# Substitutions at the interface of a nanobody and a bacterial PH domain-containing protein

The surface covered by the nanobody spanned helix and strand on its target, a PH domain-containing protein from the Bacteroidota/Chlorobiota group, and mixed acidic side chains with hydrophobic ones. All structures and binding effects described here were computed, and however plausible, none was measured.

Target sequence: MADESEQEYQAWQEDIQYLVDVLKESFESTDASYYQDDLNNILYVELEGLDDYSDEEITEIAKPILEELDLDFEDIFLLPKNV

Starting nanobody: QVQLVESGGGLVQPGGSLRLSCAASGRKGLFYIINWVRQPPGKGLEWVSGISLLTLSTTYADSVEGRFTIIRDNDKKMVYLQMTSLKTEDTAVYYCARTGPGGDEFEYEGQGTQVTVSS

A model of the two together, with the target as the first chain:
Amino acid sequence: MADESEQEYQAWQEDIQYLVDVLKESFESTDASYYQDDLNNILYVELEGLDDYSDEEITEIAKPILEELDLDFEDIFLLPKNV
Amino acid sequence: QVQLVESGGGLVQPGGSLRLSCAASGRKGLFYIINWVRQPPGKGLEWVSGISLLTLSTTYADSVEGRFTIIRDNDKKMVYLQMTSLKTEDTAVYYCARTGPGGDEFEYEGQGTQVTVSS
């Protein structure tokens, strides 16, 4: 039987990257990255230019994306990326 | 959807401290701005403080800034309002509320928690 854990991990990473790419596009960001806290099941997405938006604007843009993709994290945080 | 349940109110003397709690449950609760609003006796709702569950940015009304702190506990999925230097004018029913559609109203489901600041 194939190793389901490795296949699920790969698909999981591809889903995260897709979310990050969609967020990058939606916020017109020039640079996005992510990191995870695996112990607490938290995703951090860093987006260049995010601090140009109000919290209400961030919510309006991100909420439908996060709801549609519905990744299985306990928390997802969006942070400005400073260069 | 997000279910919001507040607690922790009580009777305190002026200058005292109190911490209100809001349990913010639900898988999609991560995408909201959570607010504390209050209703003083015989008055309308007054916004007190807010925190974005997406960015963790915090905001405060001028009347409470420096005295109140809104806090997210990620492990317990809780939002707190730590109140210090309480005044009689802080007496109100406090609600935990999410920002409504379009960002121009508050949606709350709980009965609120009474804070009374009196000698």
């Amino acid at each position: 039987m194939a190793d389901e854990s490795e296949q699920e991990y790969q698909a999981w990473q591809e889903d995260i990257q897709y979310l990050v790419d969609v967020l990058k596009e939606s916020f017109e960001s020039t640079d996005a990255s992510y990191y995870q806290d695996d112990l607490n099941n938290i995703l951090y997405v860093e987006l260049e230019g995010l601090d140009d938006y109000s919290d209400e604007e961030i919510t309006e843009i991100a909420k439908p994306i996060l709801e549609e993709l519905d990744l299985d994290f306990e928390d997802i945080f969006l942070l400005p990326k400073n260069v | 959807q997000v279910q919001l349940v507040e607690s922790g109110g009580g009777l305190v003397q002026p200058g005292g401290s109190l911490r209100l709690s809001c349990a913010a449950s639900g898988r999609k609760g991560l995408f909201y701005i959570i607010n504390w609003v209050r209703q003083p006796p015989g008055k309308g709702l007054e916004w007190v403080s807010g925190i974005s569950l997406l960015t963790l940015s915090t905001t405060y009304a001028d009347s409470v800034e420096g005295r109140f702190t809104i806090i997210r506990d990620n492990d317990k999925k809780m939002v707190y309002l730590q109140m210090t230097s309480l005044k009689t004018e802080d007496t109100a029913v406090y609600y935990c509320a999410r920002t409504g559609p379009g960002g121009d109203e508050f949606e709350y489901e709980g009965q609120g928690t009474q804070v009374t600041v009196s000698s």

Residues were numbered sequentially along each chain, without an antibody numbering scheme. Each round was compared with the working design, the best variant up to that point.

## 1. L53W

Binder L53, which only grazed target I76 and F77, became tryptophan. The predicted bottom line on L53W was poorer binding. The variant could not be placed reliably on the target, perhaps because the indole needed more room than the strand allowed, and it was set aside.

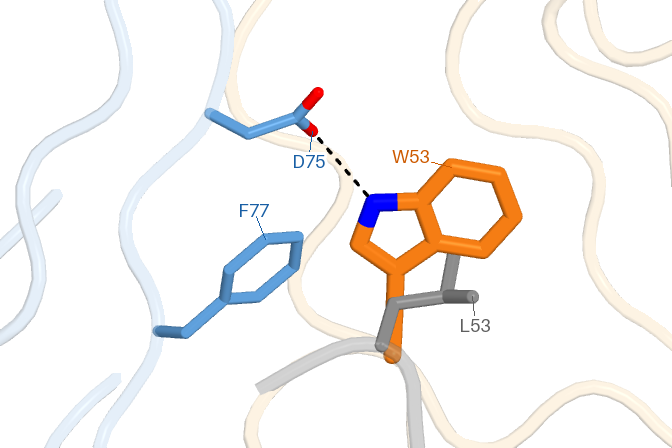
L53W beside target D75 and F77, with the old side chain gray, the new one orange and target residues blue. Dashes in these pictures mark polar contacts in a single prediction; only those that persist from model to model count as bonds in the text.

## 2. L53Y

The same leucine, at the margin of target I76 and F77, became tyrosine. All told, the L53Y variant was predicted to bind far more weakly. No dependable binding mode emerged. The two aromatic replacements suggested little tolerance for large rings here, and L53 stayed.

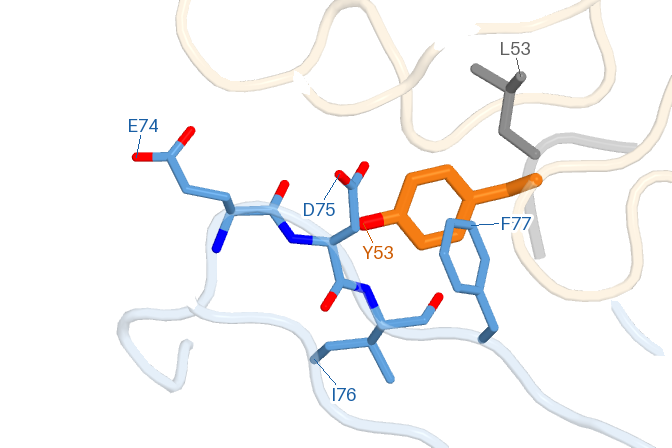
L53Y laid onto the earlier design's pose, with target E74, D75, I76 and F77.

## 3. L54W

Binder L54, whose backbone hydrogen-bonded to that of target L78, became tryptophan. In the model, L54W amounted to a severe impairment and was dropped. Its placement was uncertain. A backbone bond requires close approach of the chains, which a bulky side chain may have prevented.

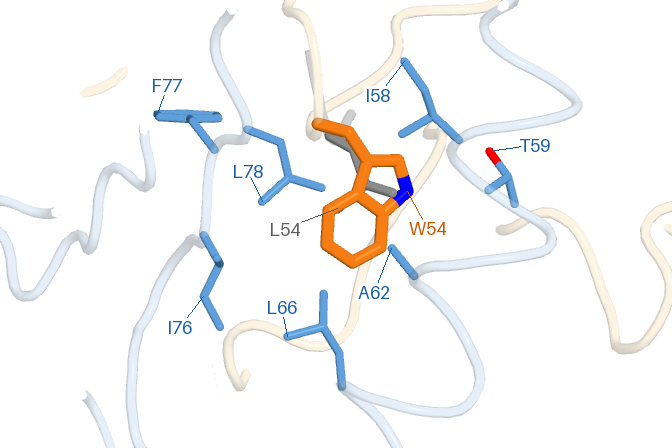
L54W with target I58, T59, A62, L66, I76, F77 and L78.

## 4. S57R and P101V

Binder S57, hydrogen-bonded to target D55, became arginine, while P101, with no persistent contact, became valine. With both substitutions, the binder was expected to grip the target better, and the pair entered the working design.

R57 formed salt bridges with target D51 and D55, rested against D55 and hydrogen-bonded to the backbone of target Y53. V101 made no lasting contact, and binder R27 lost its salt bridge to target D72. A long cationic side chain plausibly suited this acidic patch, although the round did not separate the two substitutions.

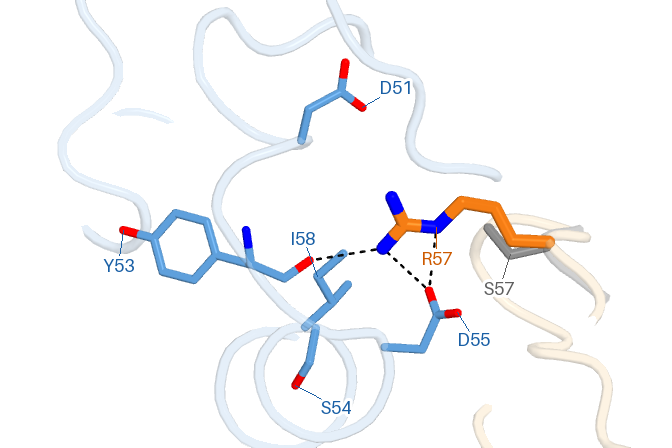
S57R with target D51, Y53, S54, D55 and I58.

## 5. S52T

Binder S52, which lay against target D55, became threonine. The substitution greatly compromised predicted affinity and was not kept. The variant had no well-defined placement, so contacts could not explain why one added methyl group was so costly in this design.

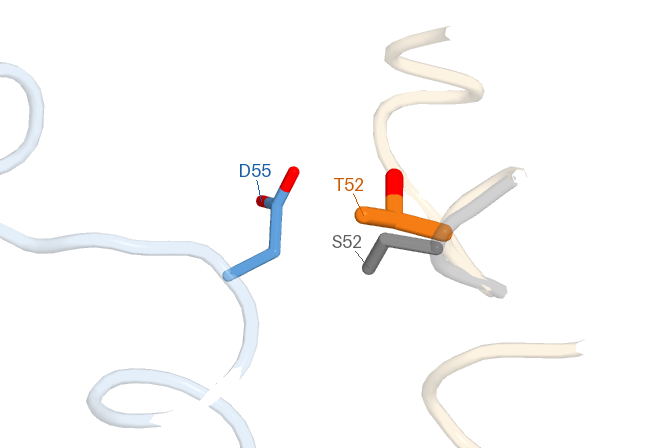
S52T superposed on the earlier design's pose, with target D55.

## 6. R57F

Binder R57, which engaged target D51, Y53 and D55, became phenylalanine. The computed verdict was much poorer binding, and arginine stayed. No reliable complex was obtained. A neutral ring could supply neither the salt bridges nor the backbone hydrogen bond, which probably accounted for the decline.

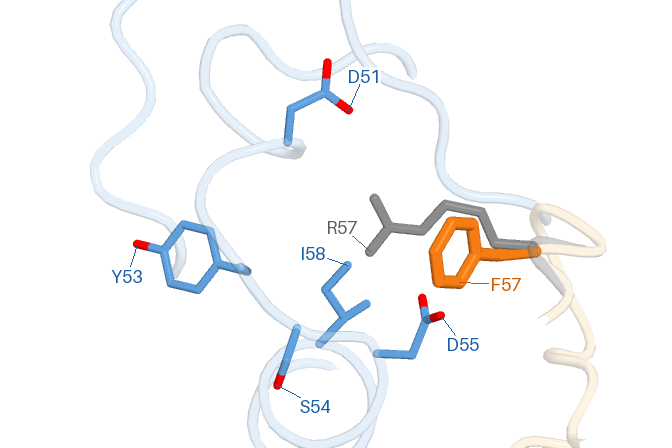
R57F laid onto the earlier design's pose, with target D51, Y53, S54, D55 and I58.

## 7. L54M and R57K

Binder L54, backbone-paired with target L78, became methionine, and R57, bridging target D51 and D55, became lysine. Overall, the variant was predicted to bind far more weakly and was discarded. Its position was unresolved. Preserving hydrophobicity and charge was apparently insufficient, though neither substitution could be blamed individually.

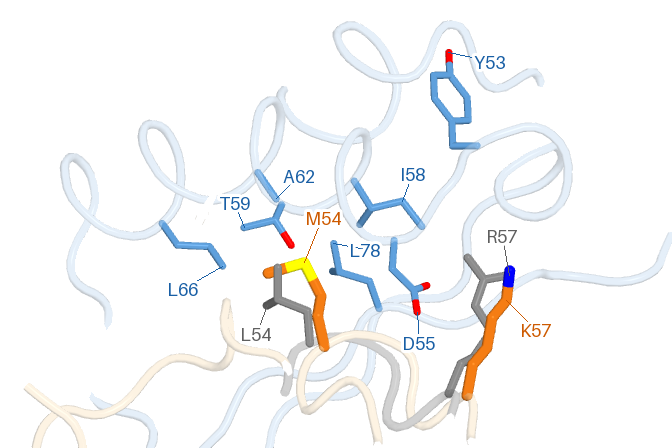
L54M and R57K with target Y53, D55, I58, T59, A62, L66 and L78.

## 8. L54Q

Glutamine replaced binder L54, the backbone partner of target L78. The calculation indicated a major impairment, so leucine remained. No convincing arrangement was found. A polar amide may have been a poor substitute for leucine among the largely hydrophobic target residues nearby.

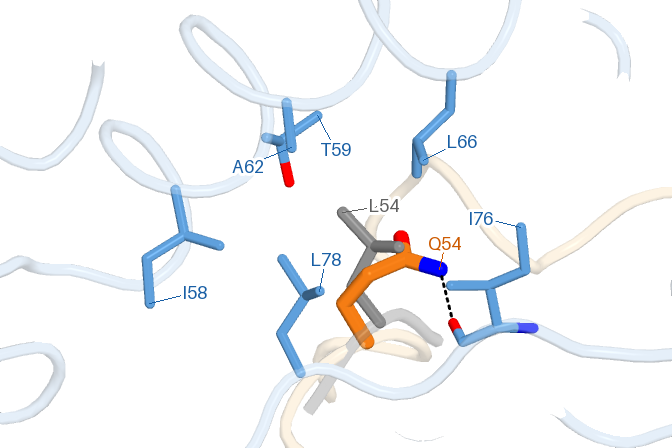
L54Q with target I58, T59, A62, L66, I76 and L78.

## 9. L30E

Binder L30, by then only brushing target D75, became glutamate. With L30E, the binder was expected to grip about as well as before, and the working design was unchanged. E30 had no persistent partner, and presumably lay far enough from the acidic surface to escape repulsion.

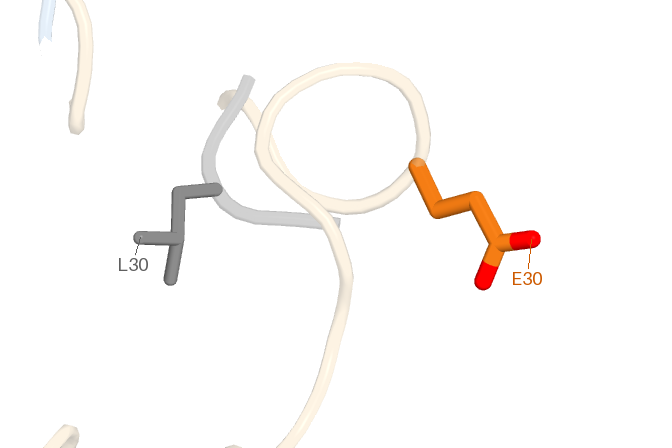
L30E, with the old binder laid onto the new pose and no target residue close enough to draw.

## 10. L54Y and T55M

Binder L54, bonded to the backbone of target L78, became tyrosine. Its neighbour T55, which hydrogen-bonded to target D55 and touched I58, became methionine. The pair sharply compromised predicted affinity and was rejected. No clear binding mode remained. Crowding at position 54, loss of the threonine hydroxyl, or both could have been responsible.

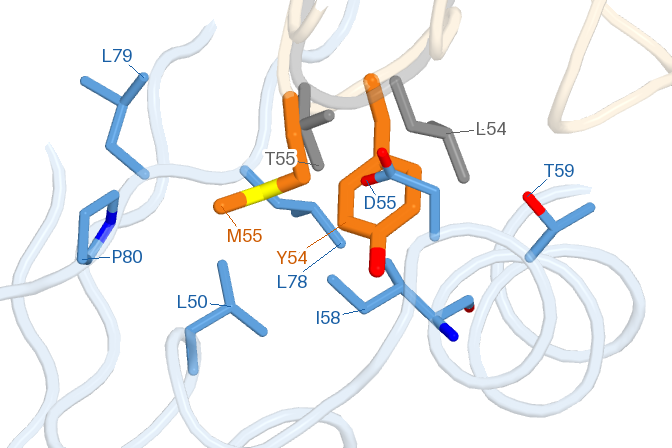
L54Y and T55M laid onto the earlier design's pose, with target L50, D55, I58, T59, L78, L79 and P80.

## 11. T55Y

Binder T55, in contact with target D55 and I58, became tyrosine. The net prediction was much poorer binding, and threonine stayed. The variant could not be positioned with confidence. Tyrosine retained a hydroxyl, but probably held it too far out to replace threonine's hydrogen bond.

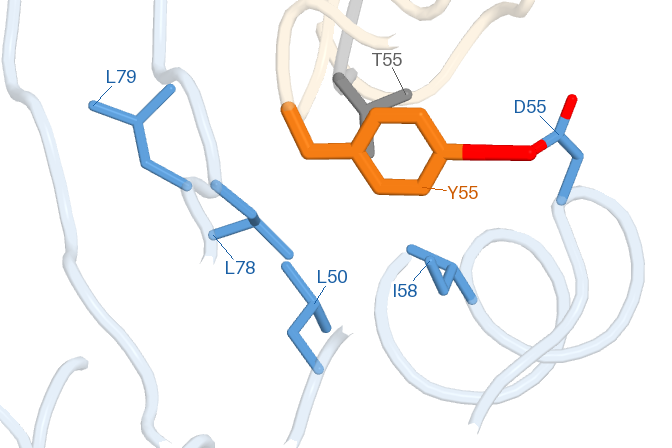
T55Y with target L50, D55, I58, L78 and L79.

## 12. G100E

Binder G100, which had no sustained target contact, became glutamate. All told, the G100E variant was predicted to bind far more strongly, and it became the working design.

E100 made no sustained contact either. Elsewhere, binder L30 settled against target D75 and I76, and binder F31 against target T59. Binder I33 lost its packing with target D55 and E56, as did binder S52 with D55. These shifts did not clearly explain so large a gain, although replacing a flexible glycine may have favored a better loop conformation.

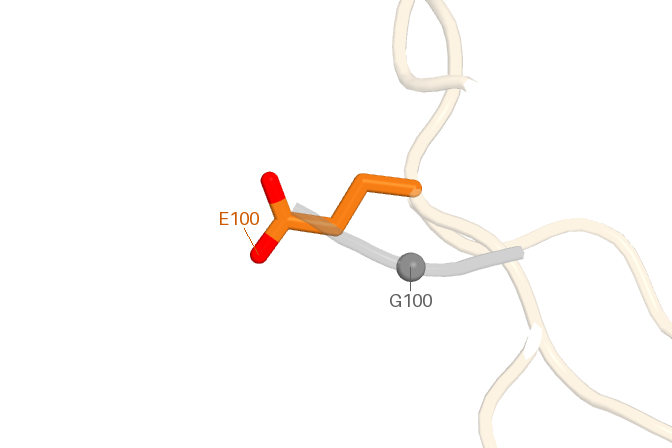
G100E, with the old binder laid onto the new pose and no target residue within drawing range.

## 13. L54V

Binder L54, now both backbone-bonded to and nestled against target L78, became valine. The model pointed to an impairment, and leucine was retained. V54 preserved both contacts, but binder R72 lost its salt bridge to target D75. The shorter, β-branched side chain may have fitted less well and shifted the neighbouring interface.

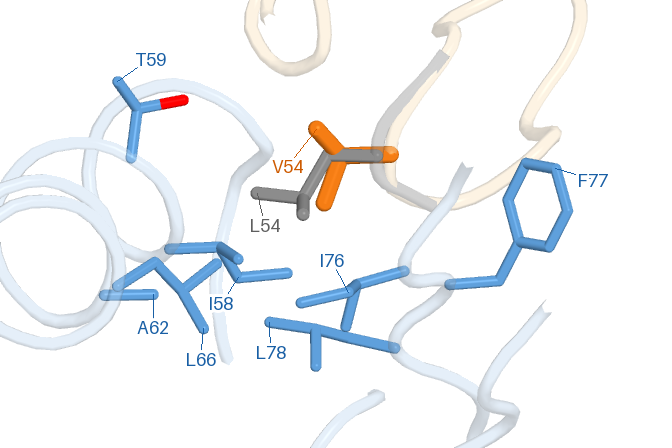
L54V with target I58, T59, A62, L66, I76, F77 and L78.

## 14. S52T

Binder S52, now scarcely reaching target D55, was again changed to threonine. With S52T, this binder was expected to grip the target better, and the substitution was carried forward.

T52 hydrogen-bonded to and pressed against target D55. Binder T55 also gained packing with D55, and binder K77 with target E74. Only G100E distinguished this background from that of round 5, where the same substitution fared far worse, so E100 may have altered the binder's seating enough to accommodate the methyl group.

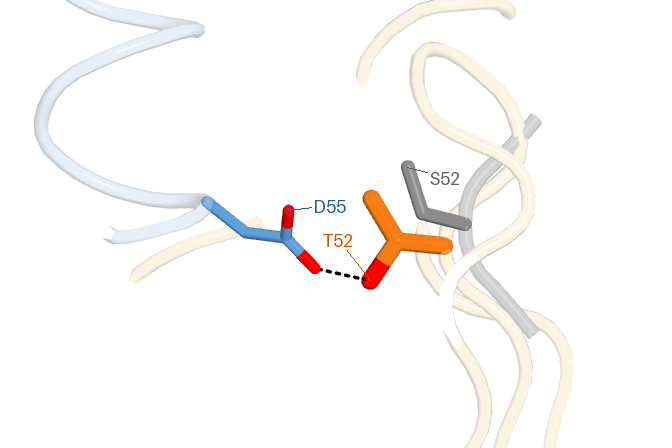
S52T with target D55.

## 15. T52S and V101P

Binder T52, bonded to target D55, reverted to serine, and V101, by now lying against target D55, E56 and T59, reverted to proline. The pair compromised predicted affinity and was not adopted.

S52 only skimmed target D55, and P101 retained only target T59. Packing was also lost between binder T55, D75 and K77 and target D55, N40 and E74, respectively. Serine had already ranked below threonine in round 14, so any separate cost of proline remained uncertain.

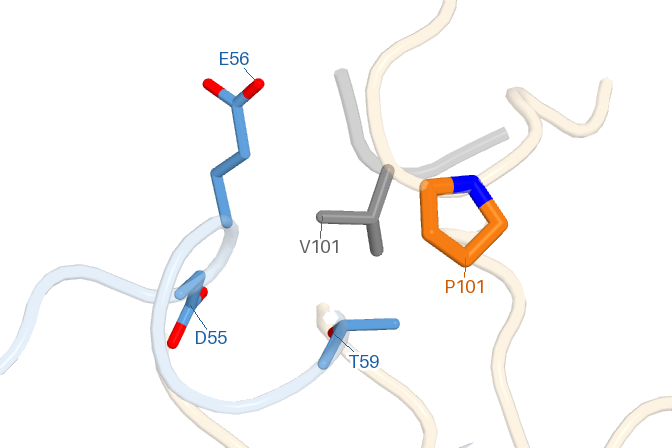
V101P with target D55, E56 and T59.

## 16. L56F

Binder L56, which rested on target F77, became phenylalanine. The computed result was poorer binding, and leucine stayed. F56 reached both target F77 and L79, but packing disappeared between binder F31 and target E67, and between binder T55 and target D55. The ring may have gained its local contact at the expense of the wider fit.

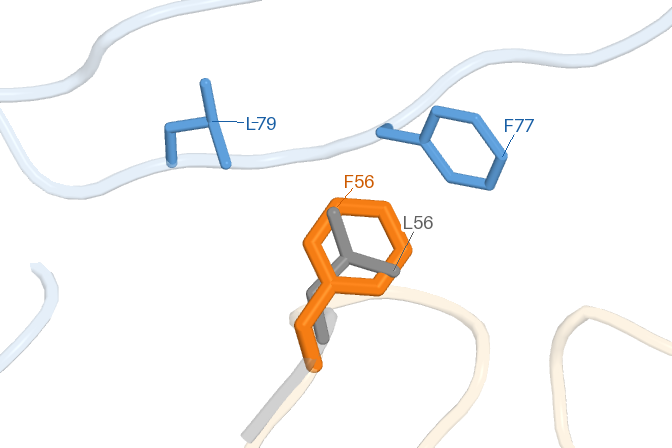
L56F with target F77 and L79.

## What the target favored in a binder

The best design came from round 14 and carried S52T, S57R, G100E and P101V. It was predicted to bind far better than the start, with a confidently modelled interface.

Final nanobody: QVQLVESGGGLVQPGGSLRLSCAASGRKGLFYIINWVRQPPGKGLEWVSGITLLTLRTTYADSVEGRFTIIRDNDKKMVYLQMTSLKTEDTAVYYCARTEVGGDEFEYEGQGTQVTVSS

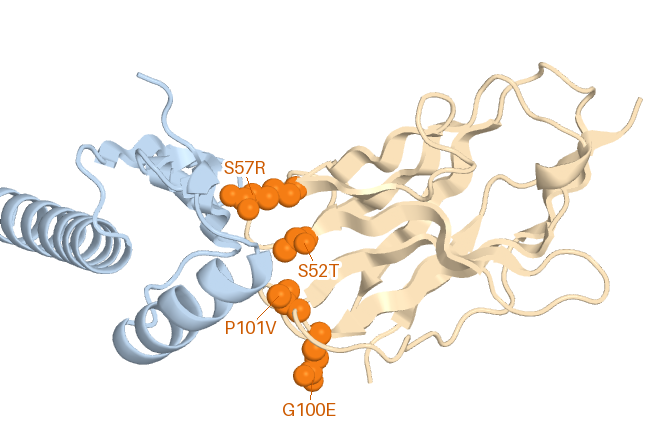
The final complex, with the target pale blue, the binder pale orange and side chains differing from the start as orange spheres.

The predictions favored surrounding target D55 with compact hydroxyl donors, binder T52 and T55, and with an arginine at binder position 57, which salt-bridged D55 and bonded to the backbones of target L50 and Y53. Along the target strand they favored leucines at binder positions 53, 54 and 56, with L54 backbone-paired to target L78 and L56 against target F77.

Binder F31 and V101 supplied hydrophobic packing against the helical surface. Binder N74 and D75 hydrogen-bonded to target Y44 and N40, respectively, although that aspartate lay near the like-charged target D37, and binder K77 salt-bridged target E74 and D75. None of these positions was varied alone. Glutamate was strongly preferred to glycine at binder position 100 despite lacking a steady contact, and T52 was favored only in its presence.

The predictions disfavored aromatic rings throughout binder positions 53 to 57, as well as a polar or shorter replacement for L54. On this surface they rewarded side chains matched in size and chemistry to their partners over added bulk.